Substitutions in a nanobody designed against a DUF504 protein

The target is a DUF504 domain-containing protein from a Candidatus Woesearchaeota archaeon: MIPIKELLNKIKWDKNENPEDYTVGYYDRLKKEIIEIPYNKITHISENFMLIDANGEEKMIPLHAIKIARKKGEQLWKRPISKD

The starting binder is a nanobody of 124 residues: QVQLQESGGGLVQPGGSLRLSCAASGRTYKYDTDGWFRQAPGKGREFVASISVSYGITDYTDSVKGRFTISRDNAKNTMYLQMNNLKPEDTATYYCARDTVIRSGGRYSRTVHWGQGTQVTVSS

The predicted pose of the binder on its target:
């Protein structure tokens, strides 16, 4: 399974990918739930975080908080369970 | 319409350095990201580095960290890739790209623009 950062960049840049097909789910510590957003709400991707547009407000999400990604509703990526 | 033009490629010995430039024309938007990609013969096009236009947030593929530096001159609308300690595996056609992201009415429109490519050859 590829790292989430590689997947996010592939969706962004690969001409054979349509970003509108994708959603990304991250764990929100305040709401204590996974929130799924359309990929197009992600405005920047960095080594350790992404910036998203959350209802018109910019929000920084650590990449390790991303738990799931879907293509056309089907799970494509899921954060592996830690061995340690 | 965004147009991108690379320059600075060439032939260099292992351990050498090159600086690539990507001059952009057209309008720049808040969420735009500039990037460098490369494609070696028989391989797919791979991500090398990116920089957010408004924030200066950089990212690099692991194999170039510590050797390559991406930067922008915003006044000239030009991005650079400084490549140091070049290795034979860095041989590729290098492409600059811009991911143009426009937000209007809560909707996002994304278009990726590509340059024509510049050849970098690292010969032992």
């Amino acid at each position: 399974m590829i790292p989430i950062k590689e997947l996010l960049n592939k969706i962004k840049w690969d001409k054979n990918e349509n970003p509108e097909d994708y959603t990304v789910g991250y764990y929100d510590r305040l709401k204590k739930e996974i929130i799924e957003i359309p990929y197009n709400k992600i405005t920047h991707i960095s080594e350790n975080f992404m910036l998203i547009d959350a209802n018109g407000e910019e929000k920084m999400i650590p990449l390790h908080a991303i738990k799931i990604a879907r293509k056309k509703g089907e799970q494509l990526w899921k954060r592996p369970i830690s061995k340690d | 319409q965004v147009q991108l033009q690379e320059s600075g490629g060439g032939l260099v010995q292992p351990g050498g350095s090159l600086r690539l430039s990507c001059a952009a024309s057209g309008r720049t938007y808040k969420y735009d990201t500039d990037g460098w990609f490369r494609q070696a013969p028989g391989k797919g096009r791979e991500f090398v580095a990116s920089i957010s236009v408004s924030y200066g947030i950089t990212d690099y593929t692991d194999s170039v960290k510590g050797r390559f530096t991406i930067s922008r001159d915003n006044a000239k609308n030009t991005m650079y890739l400084q490549m140091n300690n070049l290795k034979p595996e860095d041989t590729a056609t290098y492409y600059c790209a811009r991911d143009t992201v426009i937000r209007s009415g809560g909707r996002y429109s994304r278009t990726v623009h590509w340059g024509q490519g510049t050849q970098v050859t690292v010969s032992s």

The site includes the target's helical residues K5, N9, K12 and W13, a stretch from Y39 to E47, and the strand residues F49, L51, D53 and E58. Numbering is sequential along each chain and follows no antibody scheme. All structures and outcomes here are computed predictions, not measurements, and real binding may differ. Each variant is compared with its parent, the best design up to that point.

1. Problem: Would R110Y in CDR3 be considered an affinity-maturing change? Solution: No, it is predicted to erode affinity. The binder's R110 lies against target Y39 and N40 and hydrogen-bonds to the backbone of I42, despite the nearby positive charge of K12. With tyrosine, the binder cannot be placed reliably. A rigid ring may be unable to reproduce arginine's flexible reach to the backbone. The parent stays.

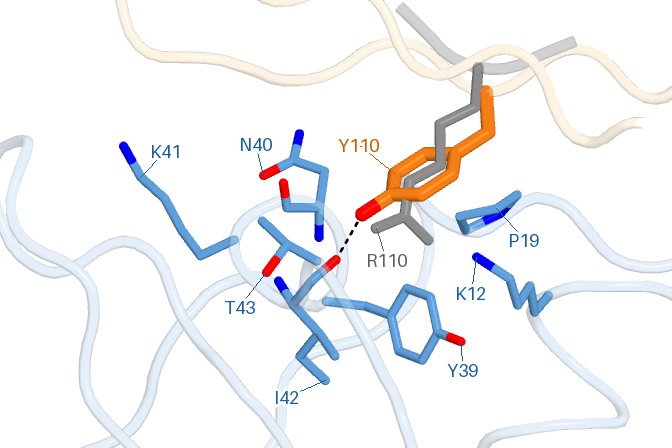
R110Y near target K12, Y39, N40 and I42, with the old side chain gray, the new one orange and target residues blue. Each close-up shows one of several predicted models, with close polar atoms joined by dashes; the text goes by what most predictions agree on, which may be fewer bonds.

2. Problem: Is S52N+I57F in CDR2 an improvement or a regression? Solution: Neither; predicted binding is on par with the parent, which is kept. The binder's N52 adds a hydrogen bond to target H44, while F57 keeps isoleucine's contacts with target F49 and L51 but loses S46. The binder's R110 also moves its hydrogen bond from the backbone of target I42 to that of K12. These gains and losses may cancel.

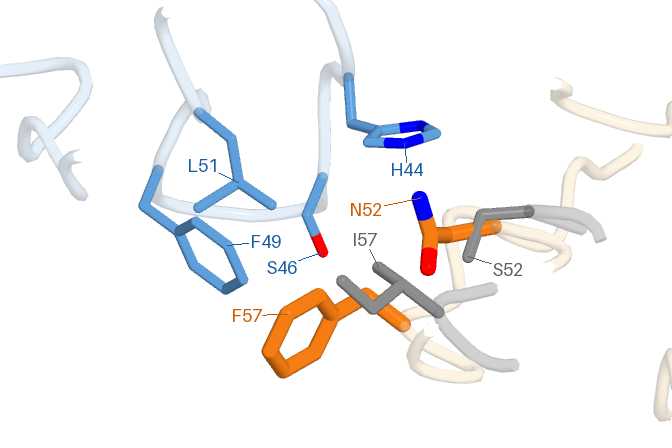
S52N+I57F beside target H44, S46, F49 and L51.

3. Problem: Is binding enhanced by D59G+Y108R, in CDR2 and CDR3? Solution: No, predicted binding is greatly diminished. In the parent, D59 forms a salt bridge with target K5, and Y108 rests on target N40, K41 and D53, hydrogen-bonding to the last. The variant has no dependable modelled arrangement and is dropped. Glycine removes a side chain and arginine may be repelled by target K41, but their effects cannot be separated.

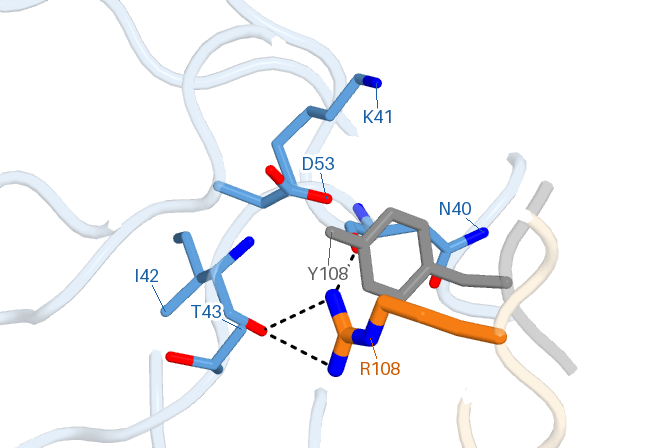
Y108R among target N40, K41, T43 and D53.

4. Problem: True or false: T33L+R110F, in CDR1 and CDR3, would cost the binder some binding. Solution: True, a large loss is predicted. The parent's small T33 fits against target K12 and W13, where leucine might crowd them, and phenylalanine cannot supply R110's hydrogen bond to the target backbone. Either could matter, since the variant's position on the target is uncertain. Neither substitution is kept.

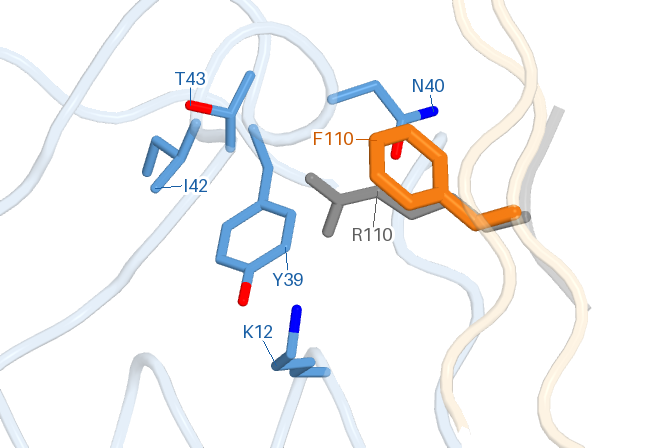
R110F, overlaid on the parent's pose, near target K12, Y39, N40 and I42.

5. Problem: Is D59Y+Y108H likely to harm binding? Solution: No, it is predicted to be beneficial. The binder's Y59 gives up the salt bridge to target K5, but packs against K5, N9 and E47 and removes a negative charge beside E47. Its H108 preserves tyrosine's contacts, including the hydrogen bond to target D53, and adds one to the backbone of N40. The backbone of binder G106 also bonds to target K41. Both substitutions may contribute, and the pair becomes the new parent.

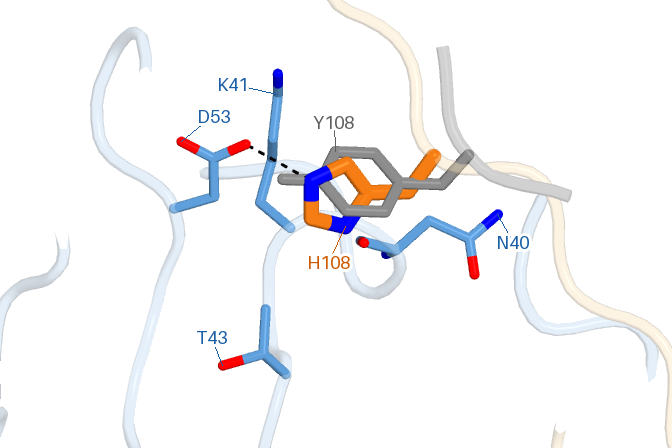
Y108H with target N40, K41, T43 and D53.

6. Problem: Would R110Q count as affinity maturation? Solution: No, modelled affinity declines. In this parent, R110 leans on target P19, whereas glutamine only grazes P19 and K12. Binder G106 loses its bond to target K41, although binder R103 gains one to the backbone of target N40. A shorter, neutral side chain seems an inadequate replacement even when it is polar, so arginine remains.

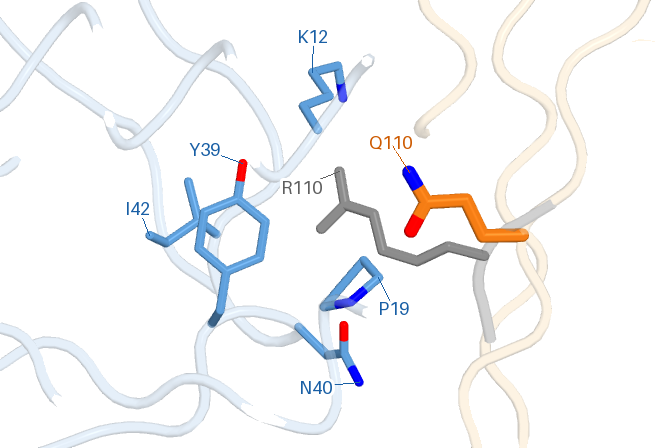
R110Q near target K12, P19, N40 and I42.

7. Problem: In terms of binding, is R98S in CDR3 an improvement or a regression? Solution: A large predicted regression, so the parent stands. The binder's R98 makes only glancing contact with target W13, yet the serine variant cannot be positioned with confidence. The contacts do not explain a loss of this size.

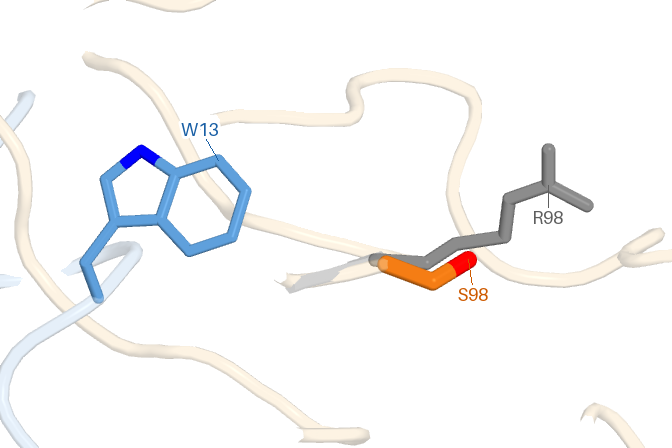
R98S, overlaid on the parent's pose, with target W13.

8. Problem: Does Y31I+Y55D, in CDR1 and CDR2, enhance binding? Solution: No, binding is expected to fall sharply. The parent's Y31 rests on target T43, while its Y55 covers target H44, L51 and E58 and hydrogen-bonds to E58. No trustworthy complex emerges for the variant. Aspartate would shrink the packing surface and bring a negative charge toward E58, though Y31I may share responsibility. Both tyrosines stay.

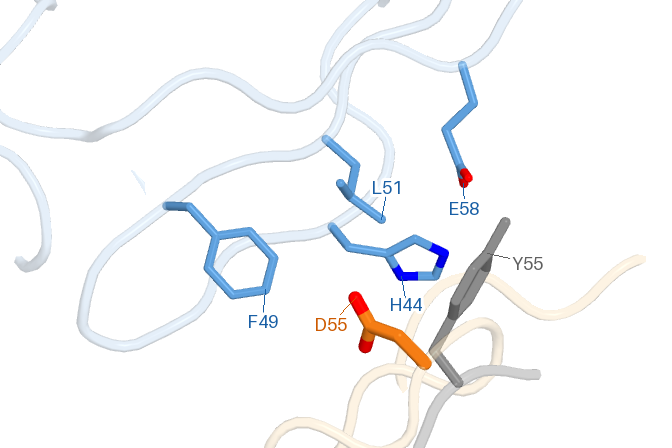
Y55D, overlaid on the parent's pose, near target H44, F49, L51 and E58.

9. Problem: True or false: Y59E would give up some binding. Solution: True, binding is predicted to weaken. The parent's Y59 spans target K5, N9 and E47, and with glutamate the binding geometry becomes uncertain. An acid might pair with K5, but it sacrifices the ring and returns a negative charge to the neighborhood of E47. This suggests that tyrosine, which is retained, helps in its own right.

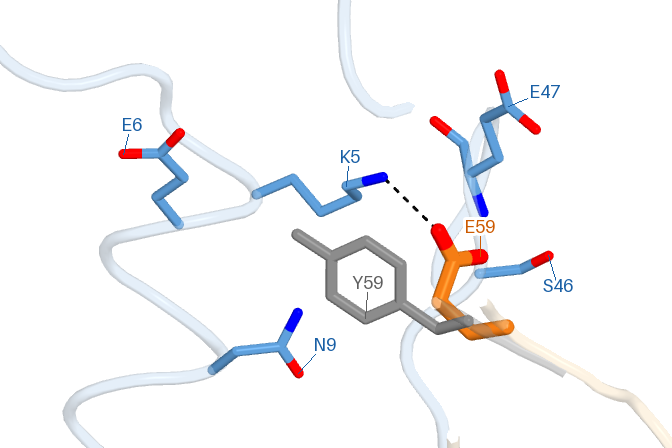
Y59E beside target K5, E6, N9 and E47.

10. Problem: Is R98G likely to be harmful? Solution: Yes, it is predicted to be very harmful, and it is discarded. As with serine, replacing an arginine that only brushes target W13 leaves no reliable complex. The binder's R98 may support the shape of CDR3 from the base of the loop, although the interface contacts cannot establish that.

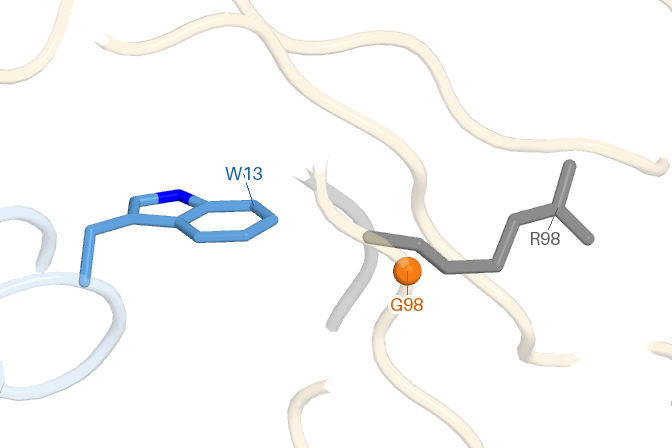
R98G with target W13.

11. Problem: Would D99Q in CDR3 be an affinity-maturing change? Solution: Yes, predicted affinity improves. The binder's D99 forms a salt bridge with target K12. Glutamine instead hydrogen-bonds to both the side chain and the backbone of K12, while still packing against K12 and W13. Binder R110 also leaves target P19 and bonds to the side chain and backbone of N40. This network appears to outweigh the lost charge pair, and D99Q is carried forward.

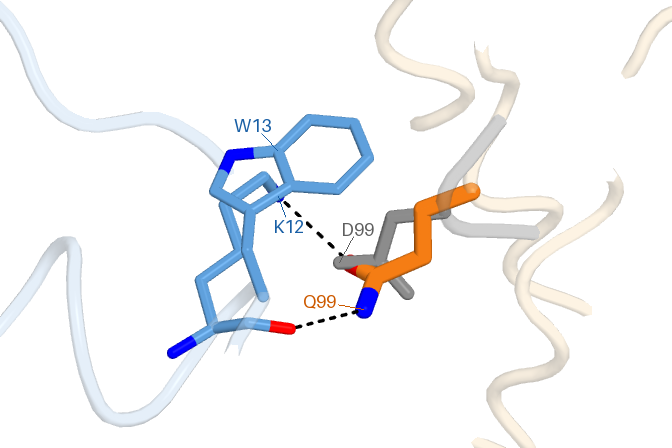
D99Q against target K12 and W13.

12. Problem: Is T33D an improvement or a regression over this parent? Solution: A severe regression in predicted binding, so threonine stays. Aspartate replaces threonine's hydrogen bond to target K12 with a salt bridge and still contacts W13. However, binder Q99 loses its bond to the K12 side chain, and binder R110 loses its bonds to the backbone of target N40 and I42. The new charge pair seems to disrupt more than it supplies.

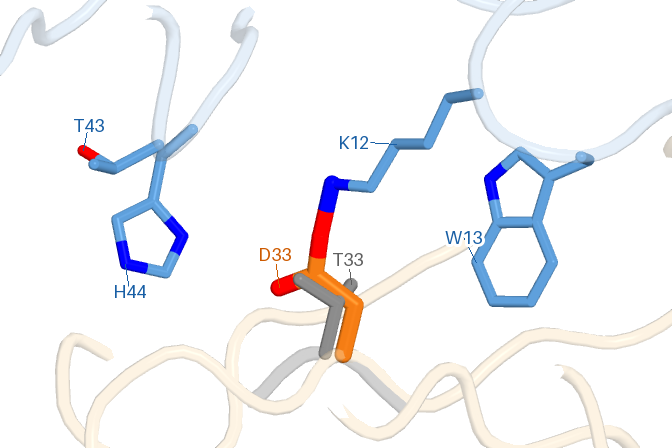
T33D among target K12, W13, T43 and H44.

13. Problem: Is binding enhanced by S52Y+Q99Y? Solution: No, computed binding is diminished. The binder's Y52 keeps serine's contact with target H44 and adds hydrogen bonds to K12 and the backbone of I45. Its Y99 still lies against target K12 and W13 but lacks both of glutamine's hydrogen bonds, and binder H108 loses its bond to the backbone of target N40. The losses may dominate, though neither substitution is tested alone. The parent is unchanged.

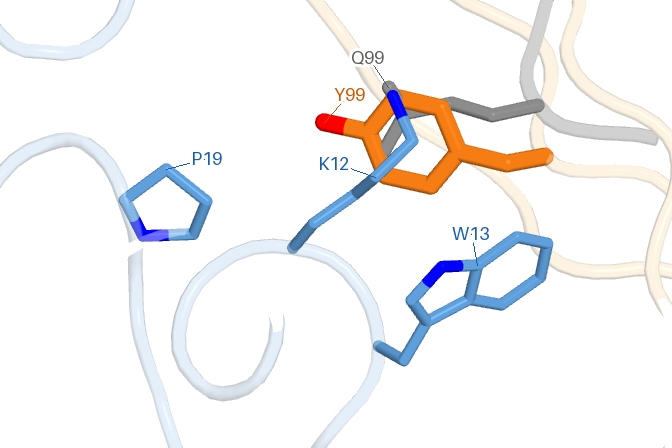
Q99Y near target K12, W13 and P19.

14. Problem: True or false: Q99D+R110E would cost binding. Solution: True, the predicted cost is heavy, and the pair is set aside. Binder D99 recovers its salt bridge with target K12 at the expense of glutamine's hydrogen bonds. Binder E110 scarcely reaches target K12 and N40, forfeiting arginine's bonds to N40 and I42, and binder T33 loses its bond to K12. Matching the lysine with acids apparently cannot make up for this network.

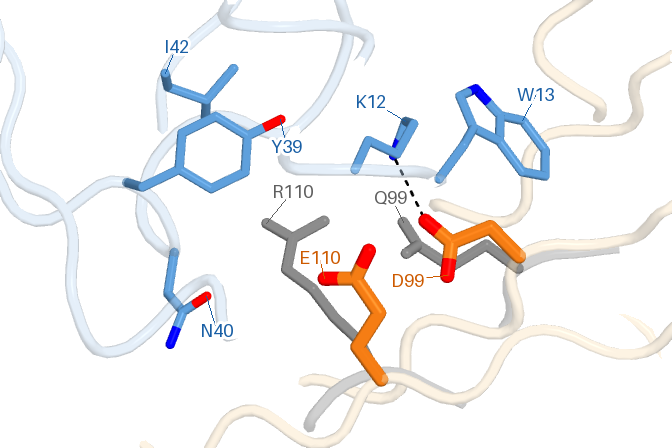
Q99D+R110E with target K12, W13, N40 and I42.

15. Problem: Is Q99N likely to harm binding? Solution: No, it is predicted to be neutral, and the parent keeps Q99. The shorter asparagine loses the bond to the side chain of target K12 but holds the backbone bond and the packing against K12 and W13. Binder R110 trades its bonds to target N40 for bonds to the backbone of I11 and K12. An amide that reaches the K12 backbone may be what counts here.

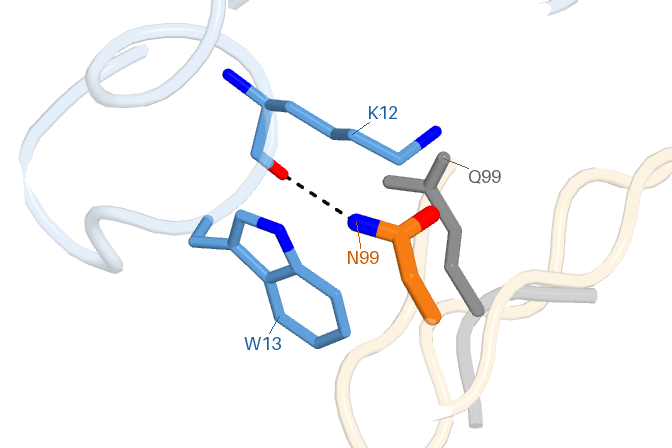
Q99N against target K12 and W13.

16. Problem: Would V112M in CDR3 mature affinity? Solution: Yes, affinity is expected to rise. Both valine and methionine pack against target W13, but the longer, flexible methionine may fit the broad indole ring more closely. Elsewhere, binder Y59 gains a hydrogen bond to the backbone of target K5 and binder H108 gains contact with target K41, while binder R107 loses a salt bridge to target E20. This variant becomes the parent.

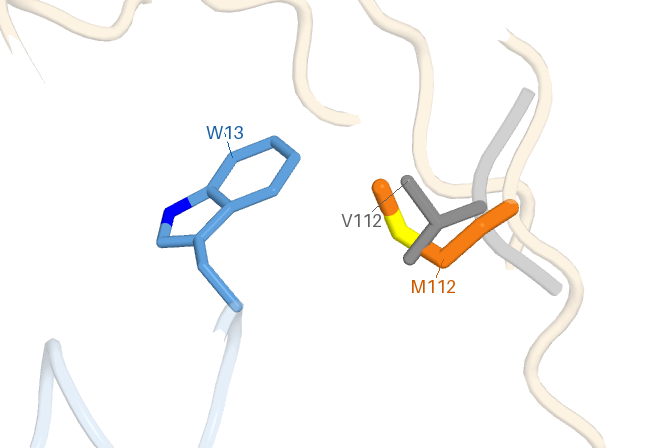
V112M beside target W13.

17. Problem: Is S52N+A97Y, in CDR2 and CDR3, an improvement or a regression? Solution: A large regression in modelled binding. The parent's S52 touches target H44 and its A97 just skims target W13, while the variant has no convincing placement. Because S52N is tolerated alongside I57F, suspicion falls on the bulky tyrosine, which may lack room near W13. That cause is not isolated, and neither substitution is kept.

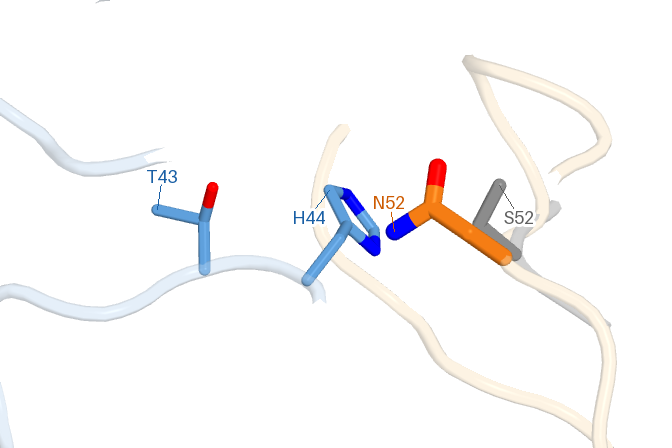
S52N, overlaid on the parent's pose, with target T43 and H44.

The best design overall is variant 16, which carries D59Y+D99Q+Y108H+V112M. Its interface is modelled with confidence, and its predicted binding is far better than that of the starting design.

Its sequence is: QVQLQESGGGLVQPGGSLRLSCAASGRTYKYDTDGWFRQAPGKGREFVASISVSYGITYYTDSVKGRFTISRDNAKNTMYLQMNNLKPEDTATYYCARQTVIRSGGRHSRTMHWGQGTQVTVSS

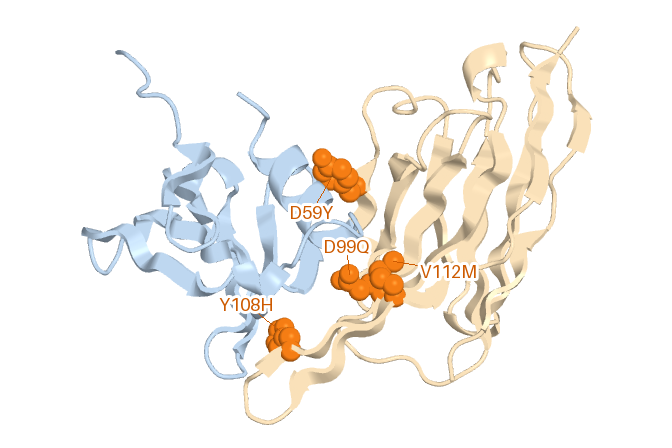
The final complex, with the target pale blue, the binder pale orange and side chains that differ from the start as orange spheres.

For this target, the predictions favor surrounding W13 with hydrophobic side chains, here the binder's framework F37 and F47 together with M112. Beside target K12, they favor neutral hydrogen-bonding partners: threonine at binder position 33 and glutamine or asparagine at 99.

Along the target's strands, the favored binder keeps Y31 on target T43, and Y55 and a hydrophobic residue at 57 over the patch formed by target H44, F49 and L51. Tyrosine at binder position 59 suits the mixed charges of target K5 and E47. In CDR3, H108 links target N40 and D53, and R110 reaches the target backbone at N40 and I42. The binder's R103 and K65 supply salt bridges to target D53 and E47, respectively.

The predictions disfavor acids at binder positions 33 and 59, even with a target lysine nearby, as well as every tested replacement of R110 and of R98, despite the latter's minimal contact. Bulk at 33, 97 or 99, an acid at 55 and arginine at 108 also deserve caution, although that evidence comes only from paired substitutions.